# Shaping a nanobody against a DUF7710 protein

The target is a DUF7710 domain-containing protein from Deinococcus, and the binder is a nanobody.

Target sequence: MNEVWIFHAEQAQLASGVFSTREQAEAWIRRHGLTGLLTSYPLDEGLYDWAVTHSPFRPKRSEHTTPTFIGRFTSAYRPHEHYRDGRPV

Starting nanobody: EVQLVESGGGLVQPGGSLTLSCAASGSTISGYDVAWYRQAPGKKRELVAGINDDGETAYADSVKGRFTISRDNAKNSVYLQMNSLRAEDTAVYYCAVIPDRPTYNFHWGQGTLVTVSS

Co-folded model of the target and the binder:
């Protein structure tokens, strides 16, 4: 297993579910009629480090290597799905 | 706000080639990463290829050596050259601007259909 699926409800600051497979996450989202974002995260690797290695992102400015930027980094290069009322949109 | 429109899809035989185009409007793509995704029937949308502002690229393992992403900032466009096409490449192909922020781009266009079949 090299990834997990993490659910953030619409406008939520914190995740409310972590799943080993997309299918388990989808079933939970569908069962409860949830609205939000389901995103794949690399296991044991920060998104910034993943992106520098596996995506075209490159740090180009001093801002890009600051703790604030690294700690807030996310990437649309990761697989992700939007849900409305338990259904993909 | 940048709006992207995909084109160039069609029916092609295995081993064939296609070039997909991603035309941007509303704003320049200069300064932004752009990527191609695809979604096959019954499957999840997956990243195919990405290109940053400086022209550096990354590819999914399944397409390395067969697909080439490129950009022409003067034409405000991104391209996907697909060679040696296989049946498993059949999908709707989408392009998207990749933000460097937590906000996720979740507005997908219509895409362009590529069908690889005898």
């Amino acid at each position: 297993m090299n990834e997990v699926w993490i659910f953030h409800a619409e406008q939520a600051q914190l995740a409310s579910g972590v799943f080993s497979t997309r299918e388990q996450a989808e079933a939970w989202i569908r069962r409860h009629g949830l609205t939000g974002l389901l995103t794949s995260y690399p296991l044991d690797e920060g998104l910034y480090d993943w992106a520098v290695t596996h995506s075209p992102f490159r740090p180009k400015r001093s801002e890009h290597t600051t703790p604030t930027f690294i700690g807030r980094f996310t990437s649309a290069y990761r697989p992700h799905e939007h849900y409305r009322d338990g259904r993909p949109v | 706000e940048v709006q992207l429109v995909e084109s160039g899809g069609g029916l092609v035989q295995p081993g064939g080639s296609l070039t997909l185009s991603c035309a941007a409007s509303g704003s320049t793509i200069s300064g932004y990463d752009v990527a191609w995704y695809r979604q096959a029937p019954g499957k999840k949308r997956e990243l195919v290829a990405g290109i940053n502002d400086d022209g550096e690229t990354a590819y999914a393992d399944s397409v390395k050596g067969r697909f080439t992403i490129s950009r022409d900032n003067a034409k405000n466009s991104v391209y996907l050259q697909m060679n040696s096409l296989r049946a498993e490449d059949t999908a709707v192909y989408y392009c998207a601007v990749i933000p460097d922020r937590p906000t996720y781009n979740f507005h997908w266009g219509q895409g362009t259909l590529v069908t690889v079949s005898s």

The target's site includes a loop carrying Pro56, Arg58 and Lys60, an aromatic-rich stretch from Phe69 to Tyr77, and strand residues Leu37, His80 and His82. Numbering is sequential along each chain. All structures and binding effects here are computed, not measured in a laboratory. Each round mutates the reference, the best design so far.

## D53S and E56N

In the binder's CDR2 loop, Asp53 has no lasting contact, while Glu56 forms a salt bridge with target Arg58. Is predicted binding diminished in the D53S/E56N variant?

No, it is enhanced, and both mutations enter the reference. Ser53 stays free, Asn56 rests against Arg58 without the bridge, and binder Tyr104 gains packing with target His82. Neither mutation can be credited alone.

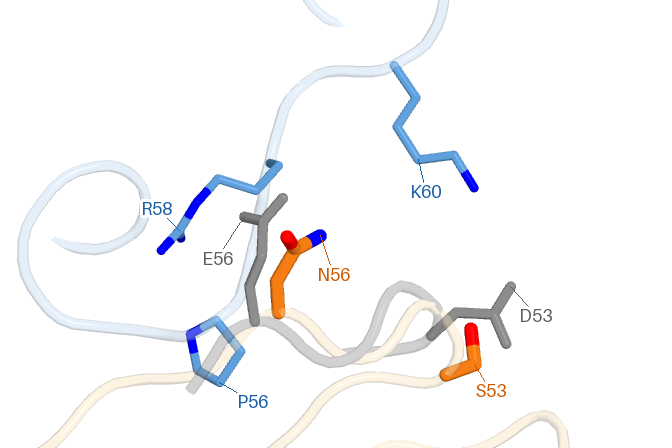
E56N and D53S near target Pro56, Arg58 and Lys60, with old side chains gray, new ones orange and target residues blue. Throughout, dashed lines are the polar contacts of just the one model drawn; the description keeps to bonds found in a majority of the models.

## Y104H

Tyr104, in CDR3, lies against target Gly36, Leu37 and His82. Is Y104H likely to gain or lose affinity?

It is predicted to lose affinity, so tyrosine stays. His104 gives up that packing, and its backbone hydrogen bond moves from target His82 to His80. The smaller, more polar ring probably covers Leu37 poorly.

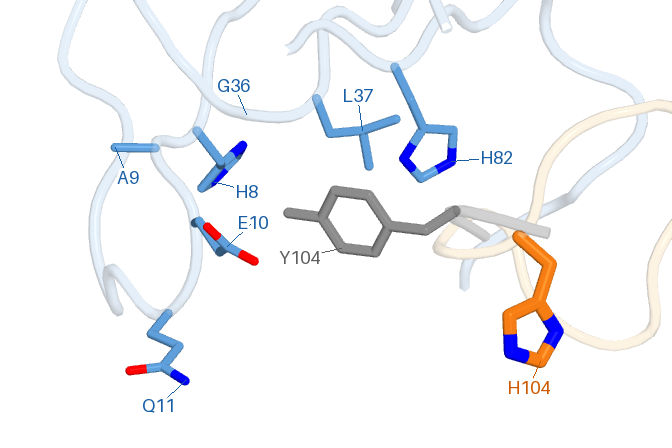
Y104H with target residues including Gly36, Leu37 and His82.

## I51D

Ile51, in CDR2, only grazes target Pro56 and Tyr77. Is modelled binding gained or reduced with I51D?

It is greatly reduced, and no reliable bound arrangement emerges. This isoleucine usually faces a nanobody's core, so a charge here may disturb the fold beneath the loop.

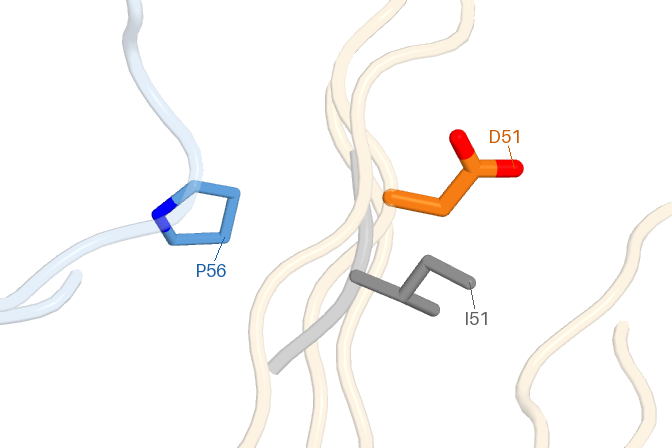
I51D beside target Pro56.

## Y104N

Y104N puts a small amide in place of the CDR3 ring covering target Gly36, Leu37 and His82. What is the expected affinity change?

A decrease, so the reference stands. Asn104 merely brushes target His80 and His82. Binder Asn105 gains a hydrogen bond to His82, apparently too little to replace the lost packing.

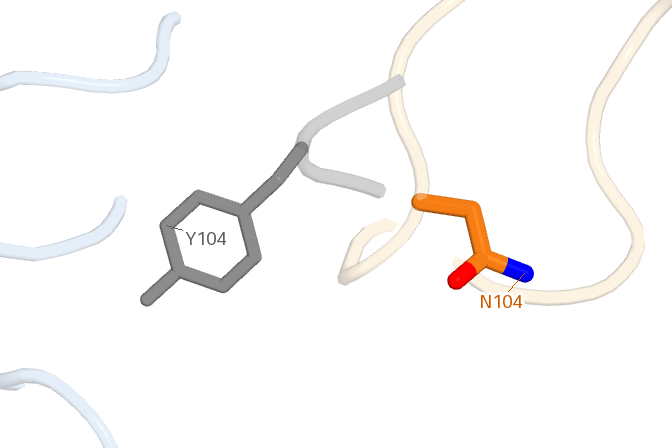
Y104N, with the old binder laid onto the new pose and no target residue near enough to draw.

## P102T

Pro102, in CDR3, sits against target Ser75, Ala76 and His80. Would P102T tighten or loosen the grip?

Tighten it, the prediction says, and this becomes the reference. Thr102 only skims target Thr74, but the binder's framework Lys44 trades a salt bridge with target Glu3 for one with Glu26, while approaching the like-charged Arg22. Releasing proline's backbone constraint may let the binder settle differently.

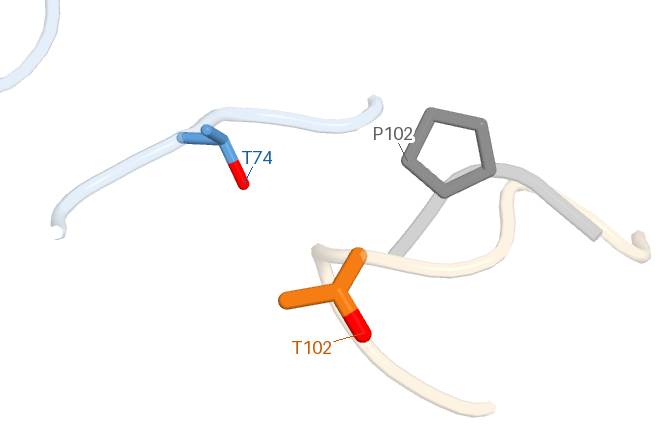
P102T near target Thr74, with the old binder laid onto the new pose.

## R101Y and Y104P

In CDR3, Arg101 contacts target Phe69, Phe73 and Thr74, while Tyr104 now packs against target Leu37, Thr39, Ser75, Ala76 and His80. Is predicted binding diminished with R101Y and Y104P?

Yes, sharply, and neither is kept. Tyr101 meets target Phe57, Phe73 and Ala76 but leaves Phe69. Pro104 retains Leu37 but loses Thr39 and Ala76. These losses may matter, though the mutations' effects cannot be separated.

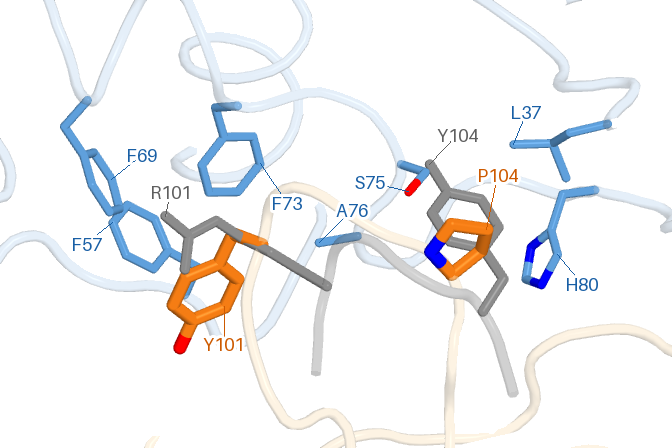
Y104P and R101Y with target residues including Leu37, Phe57, Phe69 and Phe73.

## Y104N alongside Thr102

Besides its broad packing, the reference's Tyr104 hydrogen-bonds to the backbone of target Ser75. Is Y104N likely to gain or lose affinity in this setting?

The predicted loss is large, and tyrosine remains. Asn104 keeps only a faint touch on target His82, again suggesting that this position needs nonpolar surface against the target.

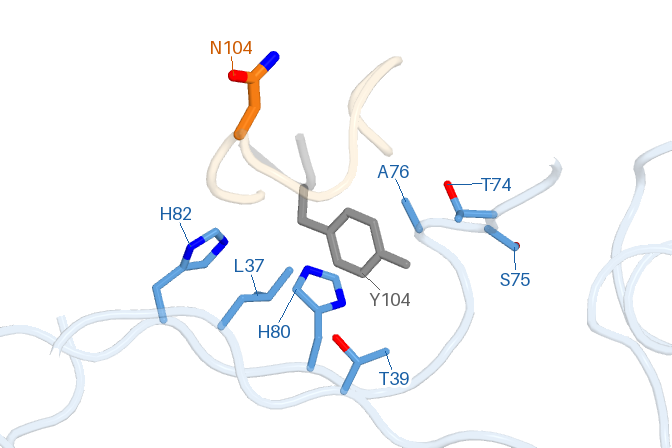
Y104N with target residues including Leu37, Ser75 and His82.

## I51F, A58N, Y104E and N105Q

Binder Ile51 and Asn105 hardly reach the target, Ala58 nestles against target Ser55 and Pro56, and Tyr104 covers the patch around target Leu37. Is modelled binding gained or reduced when all four change?

Much reduced, with no dependable placement of the binder, so all are dropped. Charge beside Leu37 or crowding around CDR2 could be responsible.

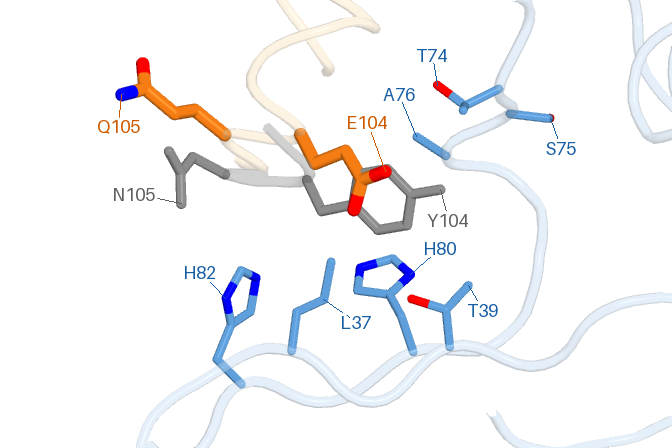
Y104E and N105Q laid onto the earlier pose, near target Leu37, His80 and His82.

## N52D, R101Y, Y104P and F106N

Asn52, in CDR2, hydrogen-bonds to the backbone of target Pro56. In CDR3, Arg101 meets target Phe69 and Phe73, Tyr104 the Leu37 patch, and Phe106 target Ala76 and His80. What affinity change is expected from mutating these four?

A large decrease, leaving the reference unchanged. Asp52 exchanges its hydrogen bond for a salt bridge with target Lys60, Asn106 bonds to Ala76's backbone, and Pro104 keeps Leu37. Tyr101 again leaves Phe69, a loss that new polar contacts may not offset.

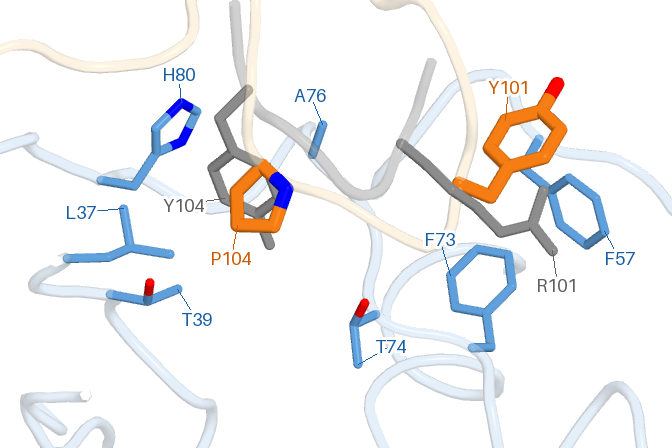
Y104P and R101Y with target residues including Leu37, Phe57 and Phe73.

## N52Y, N56D, T102L and Y104F

In CDR2, Asn52 and Asn56 touch target Pro56 and Arg58 respectively. In CDR3, Thr102 skims target Thr74 and Tyr104 bonds to target Ser75. Would these mutations tighten or loosen the grip?

They loosen it greatly in the prediction and are set aside. The binder's placement is too uncertain for contacts to explain why, though bulk at position 52 or the missing tyrosine hydroxyl at 104 might contribute.

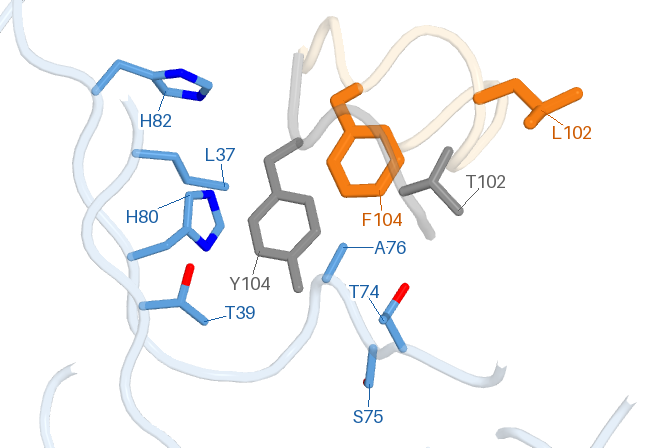
Y104F and T102L laid onto the earlier pose, near target Leu37, Thr74 and Ser75.

## D33V

Asp33, in CDR1, both touches and hydrogen-bonds to target Tyr77. Is predicted binding diminished in the D33V variant?

Yes, severely, and no convincing complex forms, so aspartate stays. Valine's side chain cannot accept a hydrogen bond, which suggests that this polar link anchors the interface.

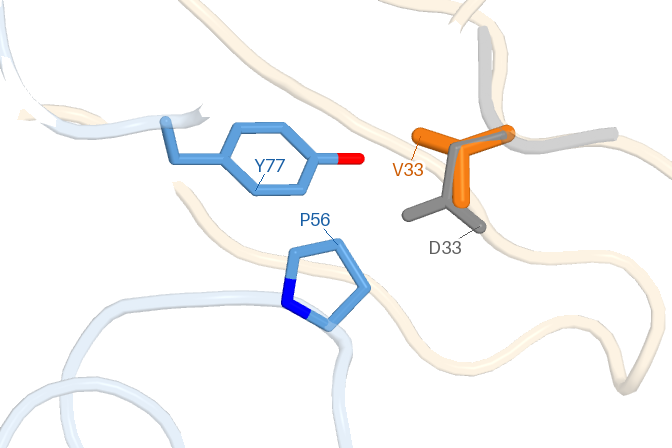
D33V laid onto the earlier pose, near target Pro56 and Tyr77.

## R101V, T102F, Y104P and F106H

Within CDR3, Arg101 covers target Phe69 and Phe73, Thr102 is nearly free, Tyr104 occupies the Leu37 patch, and Phe106 meets target Ala76 and His80. Is this variant likely to gain or lose affinity?

It is predicted to gain, and becomes the reference. Phe102 takes over Phe69 and Phe73, Val101 bonds backbone to backbone with Ala76, and His106 also touches Ala76. Pro104 lies against target Leu37, His80 and His82. Aromatic packing from position 102 may explain why proline fares better here than alongside Tyr101, but no mutation is isolated.

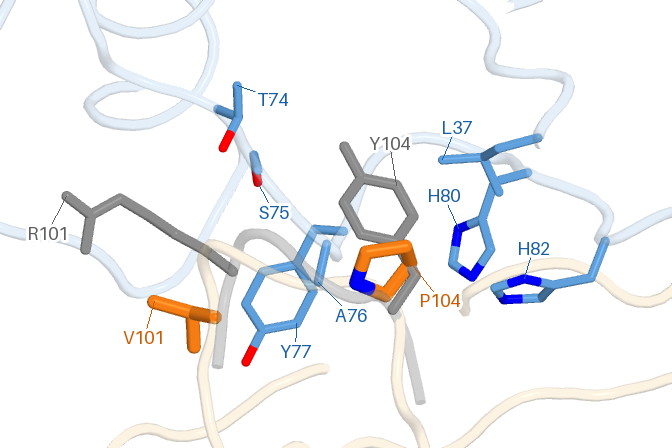
Y104P and R101V with target residues including Leu37, Ala76, His80 and His82.

## N56D and A58S

In CDR2, Asn56 leans on target Arg58, and Ala58 on target Ser55 and Pro56. Is modelled binding gained or reduced with N56D and A58S?

Neither; it is about the same, and the reference is retained. Both positions keep their packing, and Asp56 adds a salt bridge with target Lys60. The cost of shedding water may cancel that attraction.

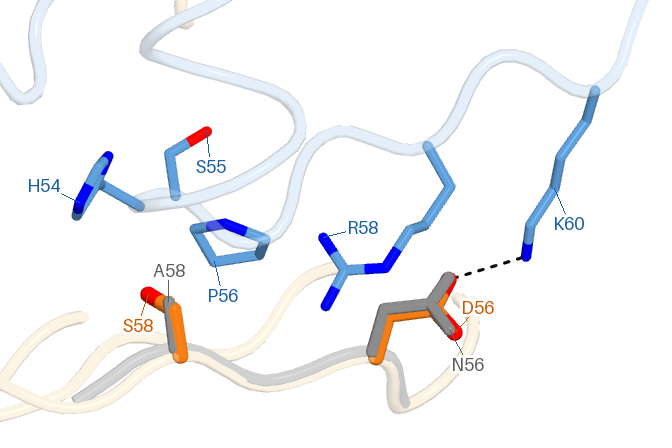
A58S and N56D with target residues including Ser55, Pro56, Arg58 and Lys60.

## F102Y and N105S

In CDR3, Phe102 presses against target Phe69 and Phe73, while Asn105 has no steady partner. What is the expected affinity change with F102Y and N105S?

A large decrease, so neither is adopted. Tyr102 keeps the same partners and Ser105 grazes target His80, so the contacts do not explain the drop.

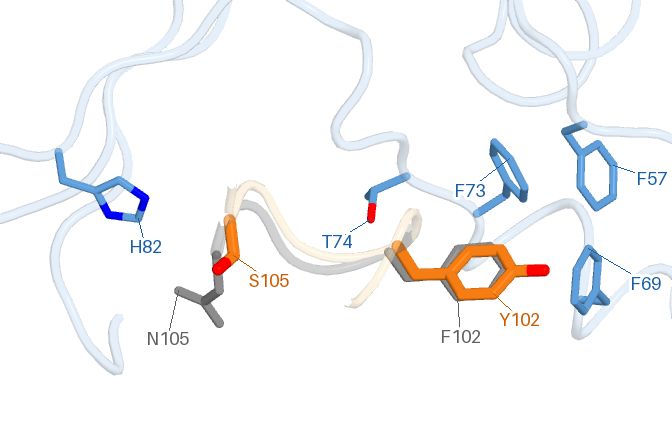
F102Y and N105S with target residues including Phe69, Phe73 and His82.

## D33S, V34L, I51V and D54Y

Binder Asp33 hydrogen-bonds to target Tyr77, Asp54 pairs with target Lys60, and binder Val34 and Ile51 make only glancing contact. Would these CDR1 and CDR2 mutations tighten or loosen the grip?

The predicted grip is far looser, with no trustworthy pose, and the reference holds. Losing Asp33 is a plausible cause given D33V, though removing Asp54's charge or repacking the core could contribute.

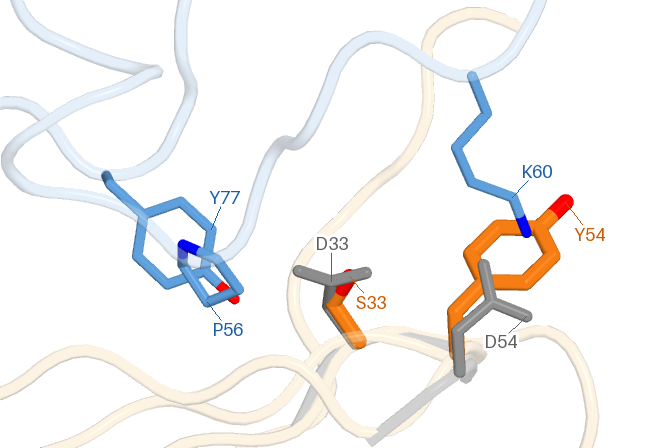
D54Y and D33S laid onto the earlier pose, near target Pro56, Lys60 and Tyr77.

## D100G

Asp100, in CDR3, scarcely touches target Ala76. Is predicted binding diminished with D100G?

Yes, greatly, and the variant has no well-defined bound position, so aspartate remains. Direct contacts do not account for this; glycine may leave the loop too flexible.

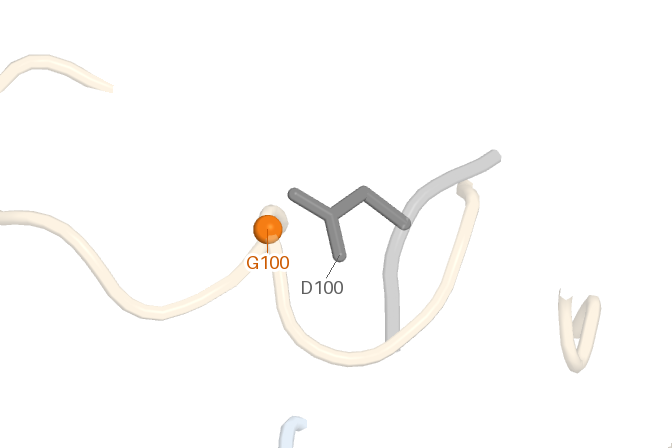
D100G, with no target residue near enough to draw.

## What this target wants

The best design is the reference from round 12, predicted to bind far better than the start. Relative to that start, it carries D53S, E56N, R101V, P102F, Y104P and F106H.

Final nanobody: EVQLVESGGGLVQPGGSLTLSCAASGSTISGYDVAWYRQAPGKKRELVAGINSDGNTAYADSVKGRFTISRDNAKNSVYLQMNSLRAEDTAVYYCAVIPDVFTPNHHWGQGTLVTVSS

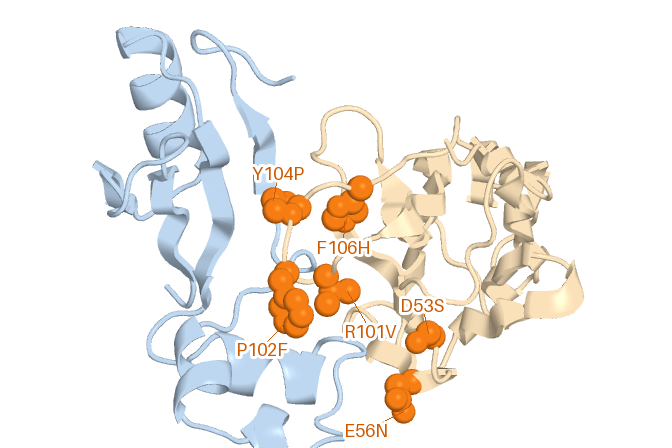
The final complex, with the target pale blue, the binder pale orange and side chains that differ from the start as orange spheres.

The predictions favor a hydrogen-bond acceptor, aspartate, at binder position 33 for target Tyr77, with nonpolar binder Leu47 and Ile98 alongside. In CDR2, they favor compact residues: Asn52 and Ala58 against target Pro56, Asn56 against target Arg58, and acidic Asp54 facing target Lys60. In CDR3, they favor a combination of phenylalanine at 102 against target Phe69 and Phe73, a ring at 104 that reaches target Leu37, and backbone hydrogen bonds to target Thr74, Ala76 and His82.

They disfavor valine at binder position 33, aspartate at 51, glycine at 100, and histidine or asparagine at 104, as well as R101Y paired with Y104P and F102Y paired with N105S. An extra salt bridge need not improve predicted binding, and a residue that hardly touches the target may still be worth preserving.